# Reshaping a nanobody against a bacterial Smr domain

Our target was a bacterial Smr domain-containing protein, and our site was one of its helices, together with the beginning of its chain. The binder was a nanobody of 125 residues. However plausible they may sound, all the structures and binding effects here were computed, and none was measured.

The target sequence: METLDLHGVRHSQVDEKIRCFLNFVDLPCEIVTGNSSEMKTIARKIIKEYNWFCHERDSYNHGTLIVTEDKI

The starting nanobody: QVQLVESGGGVVQTGDSLMLSCTVSGHFIQVDYSGWFRQTPRKQREFVAAIGYFDYASIYGNSVKGRFTVSRDNAKNMVYLRMNSLKPEDTAVYFCAVDWHQWHNSNALILKFYWGQGTQVTVSS

Computed backbone of the complex, before any changes:
């Protein structure tokens, strides 16, 4: 499972980095957003544009999104 | 209308470095997203690296993180893959791909890739 880690990525650069990732990797994949609500909002918006779904990996650590082709 | 030619492959030893190049040509040569994949006879095609229009938008497959670097020269319409610390398991045909016909219109994202012919990289032990 491929992982995109957004730690240290400026919010102004995140959109293109997420799109680059989602264009080339197989699903399922992971996007590590950390606990930033803004970072999660950016990621969820882009994932929805691809007609894909996401959910948080952990019930205790909300900093990683799993991206899937179908709702699980 | 878009043509891709990979070059720079060859036979090298474990621990060596190698740089692959991909020349992109055609009518509409602003390439937003470019990627590198690799294929061995016994495995499915594996994602290696990709880059957006800007260098900060580079991403790497788990098997190559920290060893490979993708870059581009927009003035020359070239995409590069610098491979360091090569291992026998990096032996593959390497393909360049570009996302030329990606449209975010209406309600659907349509991903269309143009592919090159590939360049062989062989890493001897």
């Amino acid at each position: 499972m491929e992982t995109l880690d957004l730690h240290g990525v400026r919010h102004s650069q995140v959109d293109e980095k997420i799109r680059c990732f989602l264009n080339f990797v197989d699903l399922p994949c992971e996007i590590v957003t950390g606990n930033s609500s803004e970072m999660k909002t950016i990621a969820r918006k882009i994932i929805k544009e691809y007609n894909w779904f996401c959910h948080e990996r952990d019930s205790y650590n909300h900093g990683t999104l799993i991206v899937t082709e179908d709702k699980i | 209308q878009v043509q891709l030619v990979e070059s720079g492959g060859g036979v090298v030893q474990t621990g060596d470095s190698l740089m692959l190049s991909c020349t992109v040509s055609g009518h509409f040569i602003q390439v937003d997203y470019s990627g590198w994949f690799r294929q061995t006879p016994r495995k499915q095609r594996e994602f290696v690296a990709a880059i957006g229009y800007f260098d900060y938008a580079s991403i790497y497959g788990n098997s190559v993180k920290g060893r490979f670097t993708v870059s581009r020269d927009n003035a020359k319409n070239m995409v590069y893959l610098r491979m360091n610390s090569l291992k026998p398991e990096d032996t593959a045909v390497y393909f360049c791909a570009v996302d030329w016909h990606q449209w975010h219109n209406s309600n659907a994202l349509i991903l269309k890739f143009y592919w090159g012919q590939g360049t062989q990289v062989t890493v001897s032990s």

Let's get our bearings, numbering sequentially along each chain, with no antibody scheme. The target's helix presented polar Q13, E16, K17, R19 and N23 alongside greasy C20, F21 and F24. The binder's CDR2 lay along it, CDR1 and CDR3 approached N23 and F24, and the framework reached from F24 to the target's first residues. Each mutant was built on the current lead, the best design up to that point.

## CDR2 and CDR1 against the helix

When G52→S and D99→A were applied to the binder, predicted binding went up. The binder's G52 had only grazed the target, whereas serine hydrogen-bonded to target E16. A99 gave up the aspartate's hydrogen bond to target N23, but binder Y33 now bonded to both N23 and E16. That rearranged network may explain the gain, though neither change was tested alone. This mutant became the current lead.

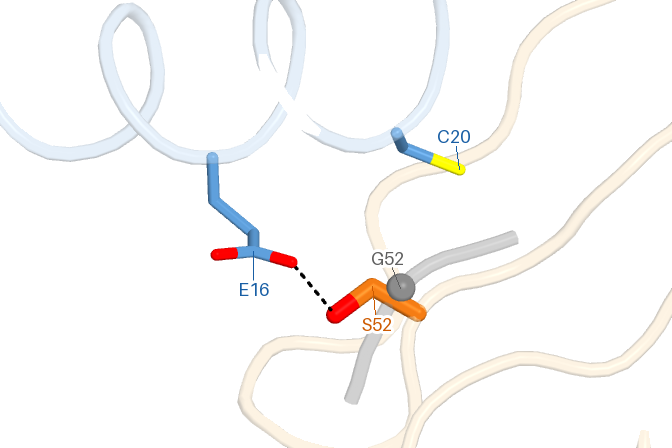
G52→S beside target E16 and C20, with the old side chain gray, the new one orange and target residues blue. In every panel, a dashed line is a polar contact in that particular model; the discussion ignores those that don't recur across predictions.

In the A50→T, I51→V variant, the binder's predicted hold was far weaker, and it could not be placed reliably on the target. Binder A50 had rested against target F24, while I51 only brushed C20. A branched threonine may have crowded F24, but we couldn't separate the two changes.

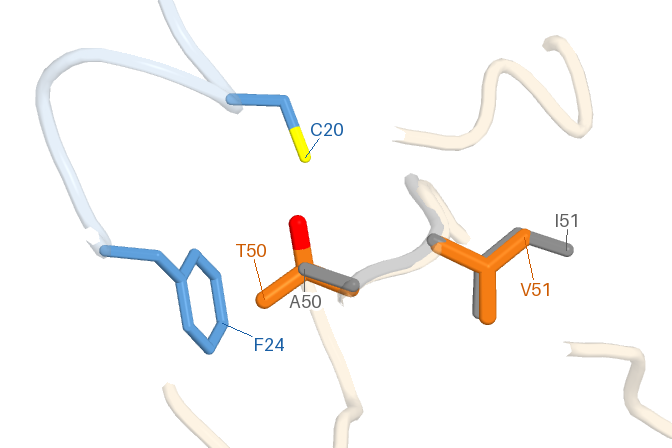
A50→T and I51→V laid onto the earlier design's pose, with target C20 and F24.

Once S34→N was introduced in CDR1, the binder was predicted to bind more loosely. Serine and asparagine both merely skimmed target F24, and neighboring binder Y33 even gained contact with N23. The contacts didn't explain this loss, and the lead kept its serine.

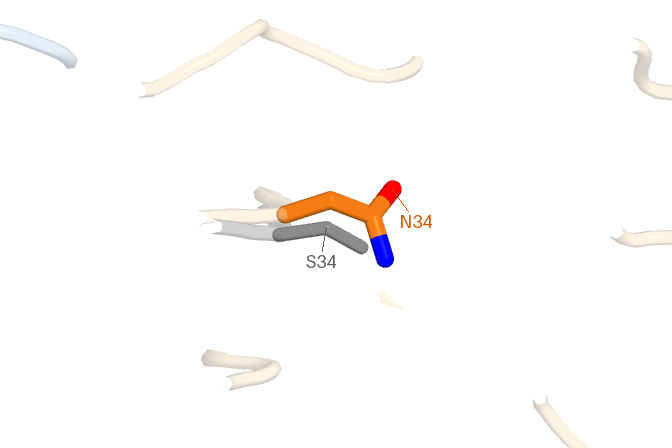
S34→N, with no target residue close enough to be drawn.

Introducing D55→Y and I59→K sharply lowered predicted binding, leaving no dependable model of the complex. Binder D55 had lain against target E16, and I59 against C20 and F21. Putting a charged lysine on that greasy patch could be costly, although this pair alone couldn't assign the blame.

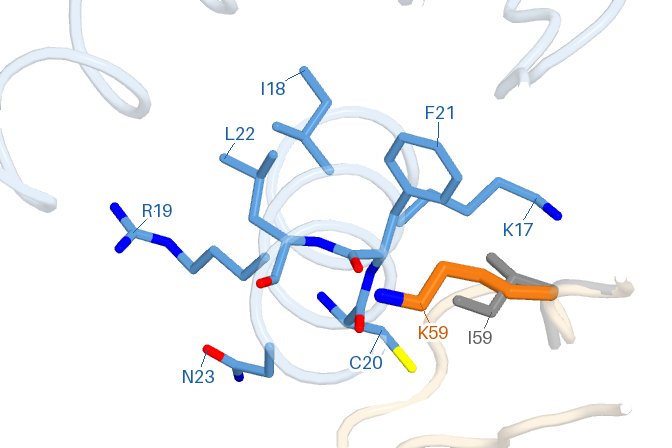
I59→K laid onto the earlier design's pose, with the target stretch from K17 to N23.

## The rim of target F24

With F113→K in CDR3, the binder appeared, in the prediction, to bind far less tightly, and its position became uncertain. Binder F113 had been one of several aromatic residues gathered around target F24. This was a lone change, so we could reasonably infer that a flexible, charged chain was a poor substitute for that ring.

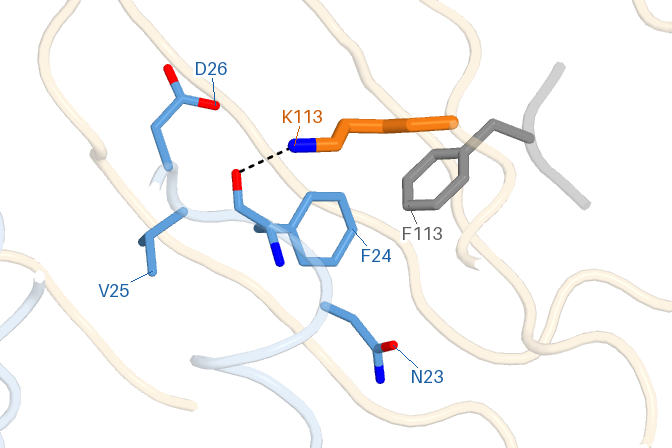
F113→K near target N23, F24, V25 and D26.

The predicted outcome of Y33→D, W100→T and W103→Y was a loss of binding. Binder D33 still touched target C20 and F24 and bonded to N23, but the tyrosine's hydrogen bond to E16 was gone. A short, acidic side chain is an unlikely partner for a glutamate. Positions 100 and 103 made no lasting target contact before or after, though they could have affected the shape of CDR3.

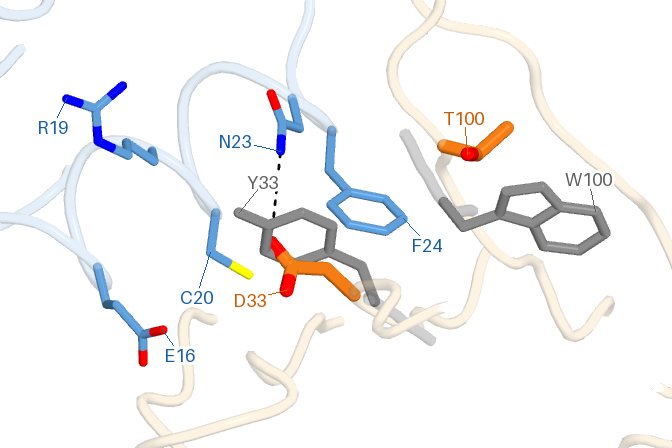
Y33→D and W100→T, with target E16, R19, C20, N23 and F24.

## Along the helix, from target Q13 to F21

When D55→Y was applied by itself, predicted binding rose. The binder's aspartate had sat against target E16, acid beside acid. Tyrosine kept that contact without the charge and also reached Q13, which probably accounted for the benefit. This became the current lead, and it pointed to I59→K as the likely trouble in the earlier pair.

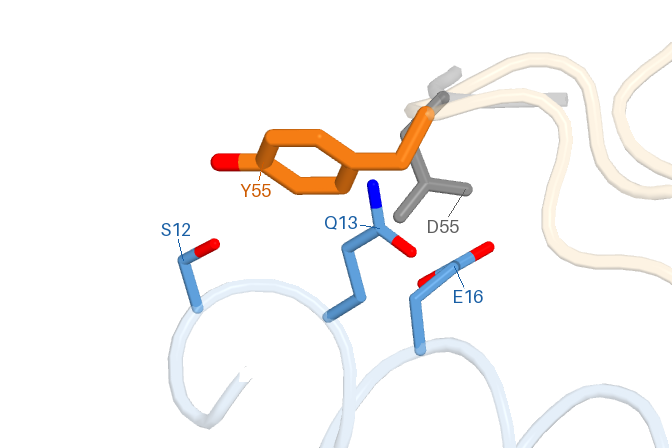
D55→Y beside target S12, Q13 and E16.

In the G35→T, I59→V variant, the modelled hold was weaker. Binder T35 pressed on target F24, which glycine had hardly reached, and V59 touched C20 and F24 but no longer F21. The whole binder shifted, and its F37 and F47 lost contact with target F24 and V25, respectively. New backbone hydrogen bonds to E16 and a salt bridge from binder K65 to target E2 evidently didn't compensate.

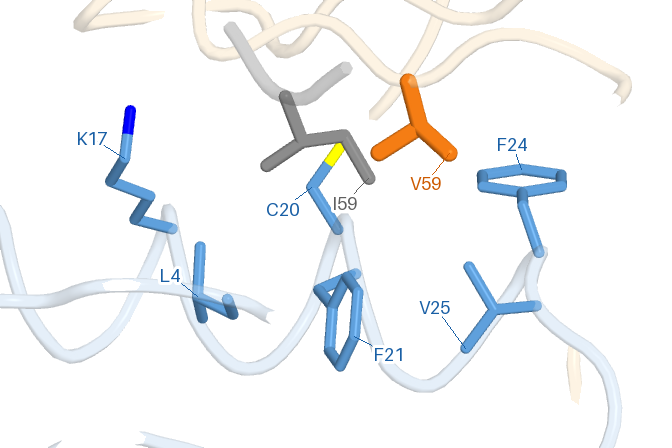
I59→V among target L4, K17, C20, F21, F24 and V25.

With I59→G and L111→W in place, the binder was expected to bind much more loosely, and no convincing arrangement emerged. Glycine removed the binder side chain that had covered target C20 and F21, while tryptophan added bulk where leucine had met N23. Either a cavity or crowding could have been responsible.

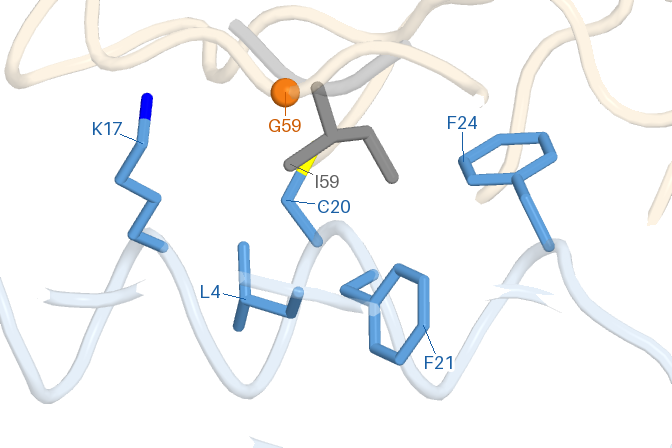
I59→G, with target L4, K17, C20, F21 and F24.

Introducing F54→R, A57→L and W103→Y raised predicted binding. Binder L57 kept alanine's contacts with target E16 and K17 and extended to Q13. Such long polar side chains have carbon stems that a leucine can lie against. R54 rested on E16 as phenylalanine had, adding a complementary charge but no salt bridge, while Y103 stayed off the target. Binder N62 also gained a hydrogen bond to target T3. We couldn't divide the credit, and all three changes entered the current lead.

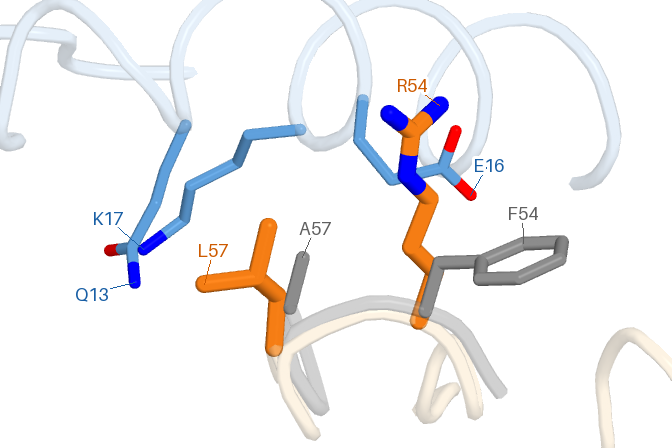
A57→L and F54→R beside target Q13, E16 and K17.

## Around target E16

With S52→K and R54→G, predicted binding appeared far weaker, and the complex could not be modelled with confidence. Binder S52 had nestled against target E16 and C20, hydrogen-bonding to the glutamate. Lysine offered an attractive charge but was probably too long for that space, and glycine also removed R54's contact with E16.

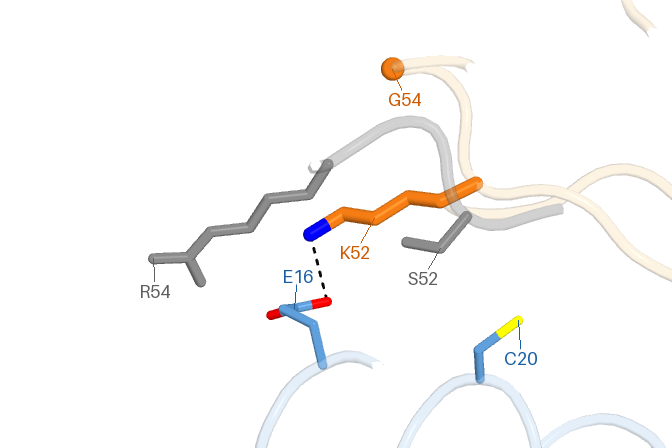
S52→K and R54→G near target E16 and C20.

The computed outcome of I51→N, S52→R and I59→V was a large loss of binding, again without a trustworthy placement. Asparagine made binder position 51 polar near target C20, and valine shortened the side chain covering K17, C20 and F21. Arginine echoed the lysine result, suggesting limited room at position 52, though it came with other changes too.

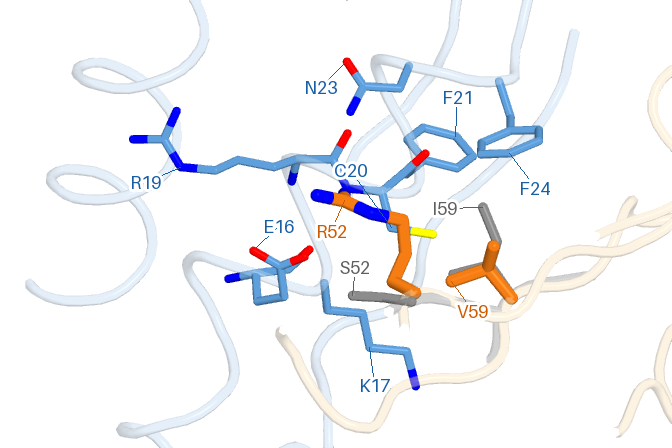
S52→R and I59→V laid onto the earlier design's pose, with target E16, K17, R19, C20, F21, N23 and F24.

When R54→K was applied, predicted binding stayed about flat. The binder's lysine lay against target E16 just as arginine had, so either long, positive side chain seemed acceptable. The current lead retained arginine.

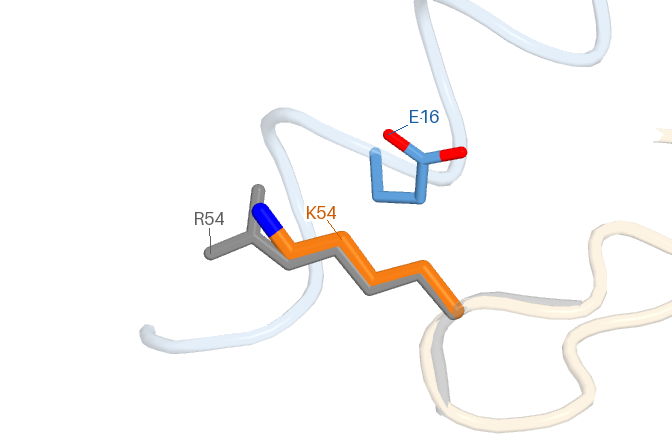
R54→K beside target E16.

In the Y33→R variant, the binder's predicted hold was much weaker. Notice that arginine did form a salt bridge with target E16, and still touched C20 and F24. But it also brought positive charge close to target R19 and lost the hydrogen bond to N23, while binder S52 lost its bond to E16. One salt bridge apparently couldn't replace the network that tyrosine had supported.

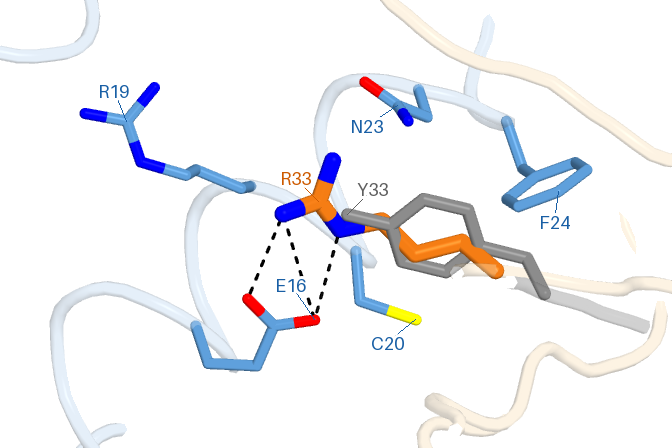
Y33→R among target E16, R19, C20, N23 and F24.

Once S52→R, Y55→M and L111→F were made, the binder was predicted to bind far more loosely, with no well-defined position. Methionine replaced the binder's ring against target Q13 and E16, and phenylalanine enlarged the residue beside N23. No single change was isolated, but this was another large loss with a long, basic residue at position 52.

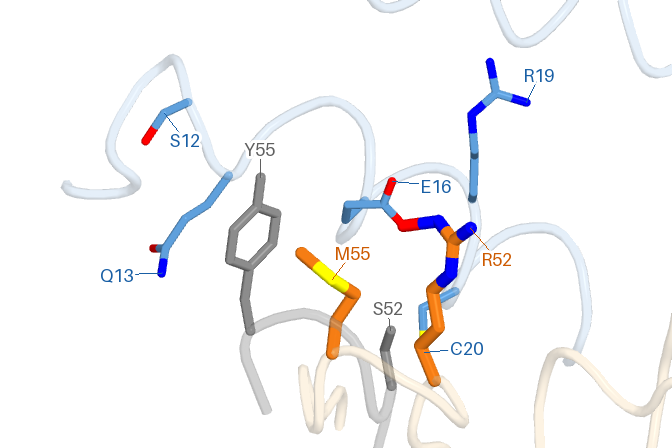
S52→R and Y55→M, with target S12, Q13, E16, R19 and C20.

## Across the helix face

Introducing Y33→S, Y55→P and S58→A greatly lowered predicted binding. Binder S33 still reached target N23 and F24, but not E16 or C20. P55 made no steady contact, and A58 lost the backbone hydrogen bond to target K17. Binder S52's bond and R54's contact with E16 vanished too, so the loss probably reflected a broad retreat from that end of the helix.

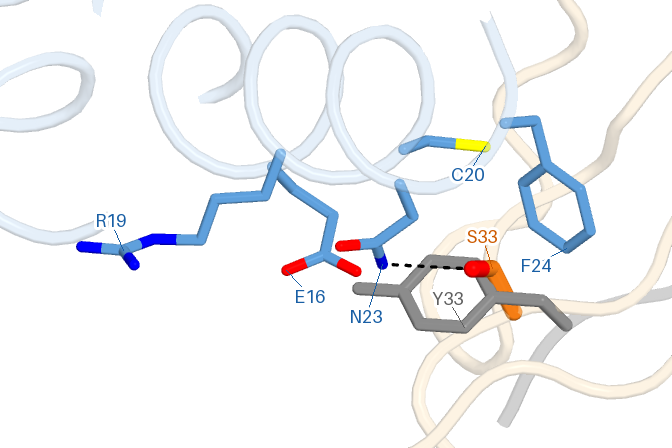
Y33→S, with target E16, R19, C20, N23 and F24.

With Y33→M, A50→M and I59→Y, the modelled binder appeared to bind far less tightly, and its placement was unreliable. Methionine lacked the hydroxyl of binder Y33, while the other changes added bulk against target F24 and the C20–F21 patch. All three were hydrophobic or aromatic, which suggested that greasiness was not enough without the matching shape.

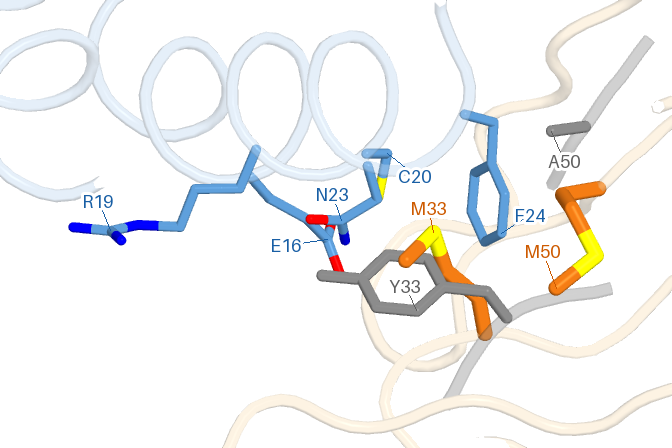
Y33→M and A50→M, with target E16, R19, C20, N23 and F24.

The predicted outcome of R54→Y, I59→V and F113→V was a loss of binding. Binder V59 kept isoleucine's partners, but Y54 scarcely reached target E16 and V113 fell away from F24. The hydrogen bonds from binder Y33 to target N23 and from S52 to E16 also disappeared. Weaker coverage of both E16 and F24 was a plausible cause, and the current lead stood.

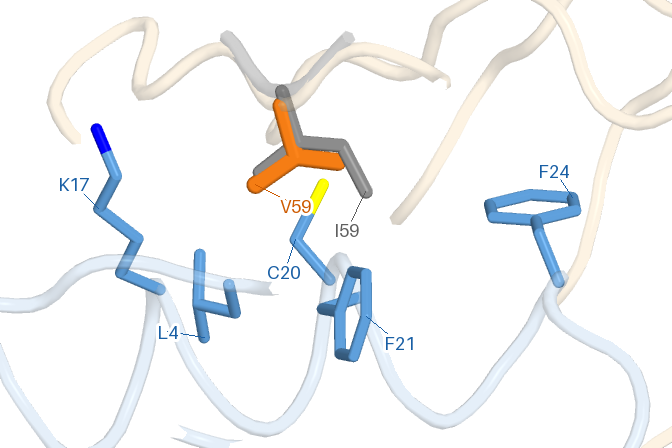
I59→V beside target L4, K17, C20, F21 and F24.

## The whole interface

The best design overall carried G52→S, F54→R, D55→Y, A57→L, D99→A and W103→Y. It was predicted to bind far better than the starting nanobody, with a confidently modelled interface.

Its sequence: QVQLVESGGGVVQTGDSLMLSCTVSGHFIQVDYSGWFRQTPRKQREFVAAISYRYYLSIYGNSVKGRFTVSRDNAKNMVYLRMNSLKPEDTAVYFCAVAWHQYHNSNALILKFYWGQGTQVTVSS

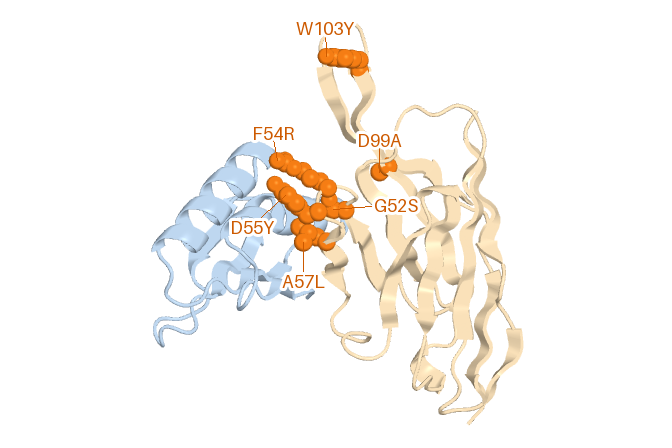
The whole final complex, with the target pale blue, the binder pale orange and side chains that differ from the start as orange spheres.

So what did this target want? The predictions favored a hydrophobic surround for target F24, built from binder Y33, F37, F47, F113 and a small A50, with I59 covering C20 and F21 and L111 beside N23. At target E16, they favored neutral hydrogen-bonding partners: a compact serine at 52, and a tyrosine at 33 that also reached N23. Toward Q13, they favored tyrosine over aspartate at 55 and, with less certainty, leucine at 57 and arginine or lysine at 54. Binder N62 and K65 bonded to the target's first residues, but were never varied.

The clearest predicted penalties came from positive charge at binder positions 33 and 113, with a milder, unexplained one for asparagine at 34. Mutants with several changes also argued against long side chains at 52, extra bulk at 35 or 50, and departing from isoleucine at 59. Overall, the predictions favored preserving the close fit around target C20 and F24 while extending contact along the helix toward Q13.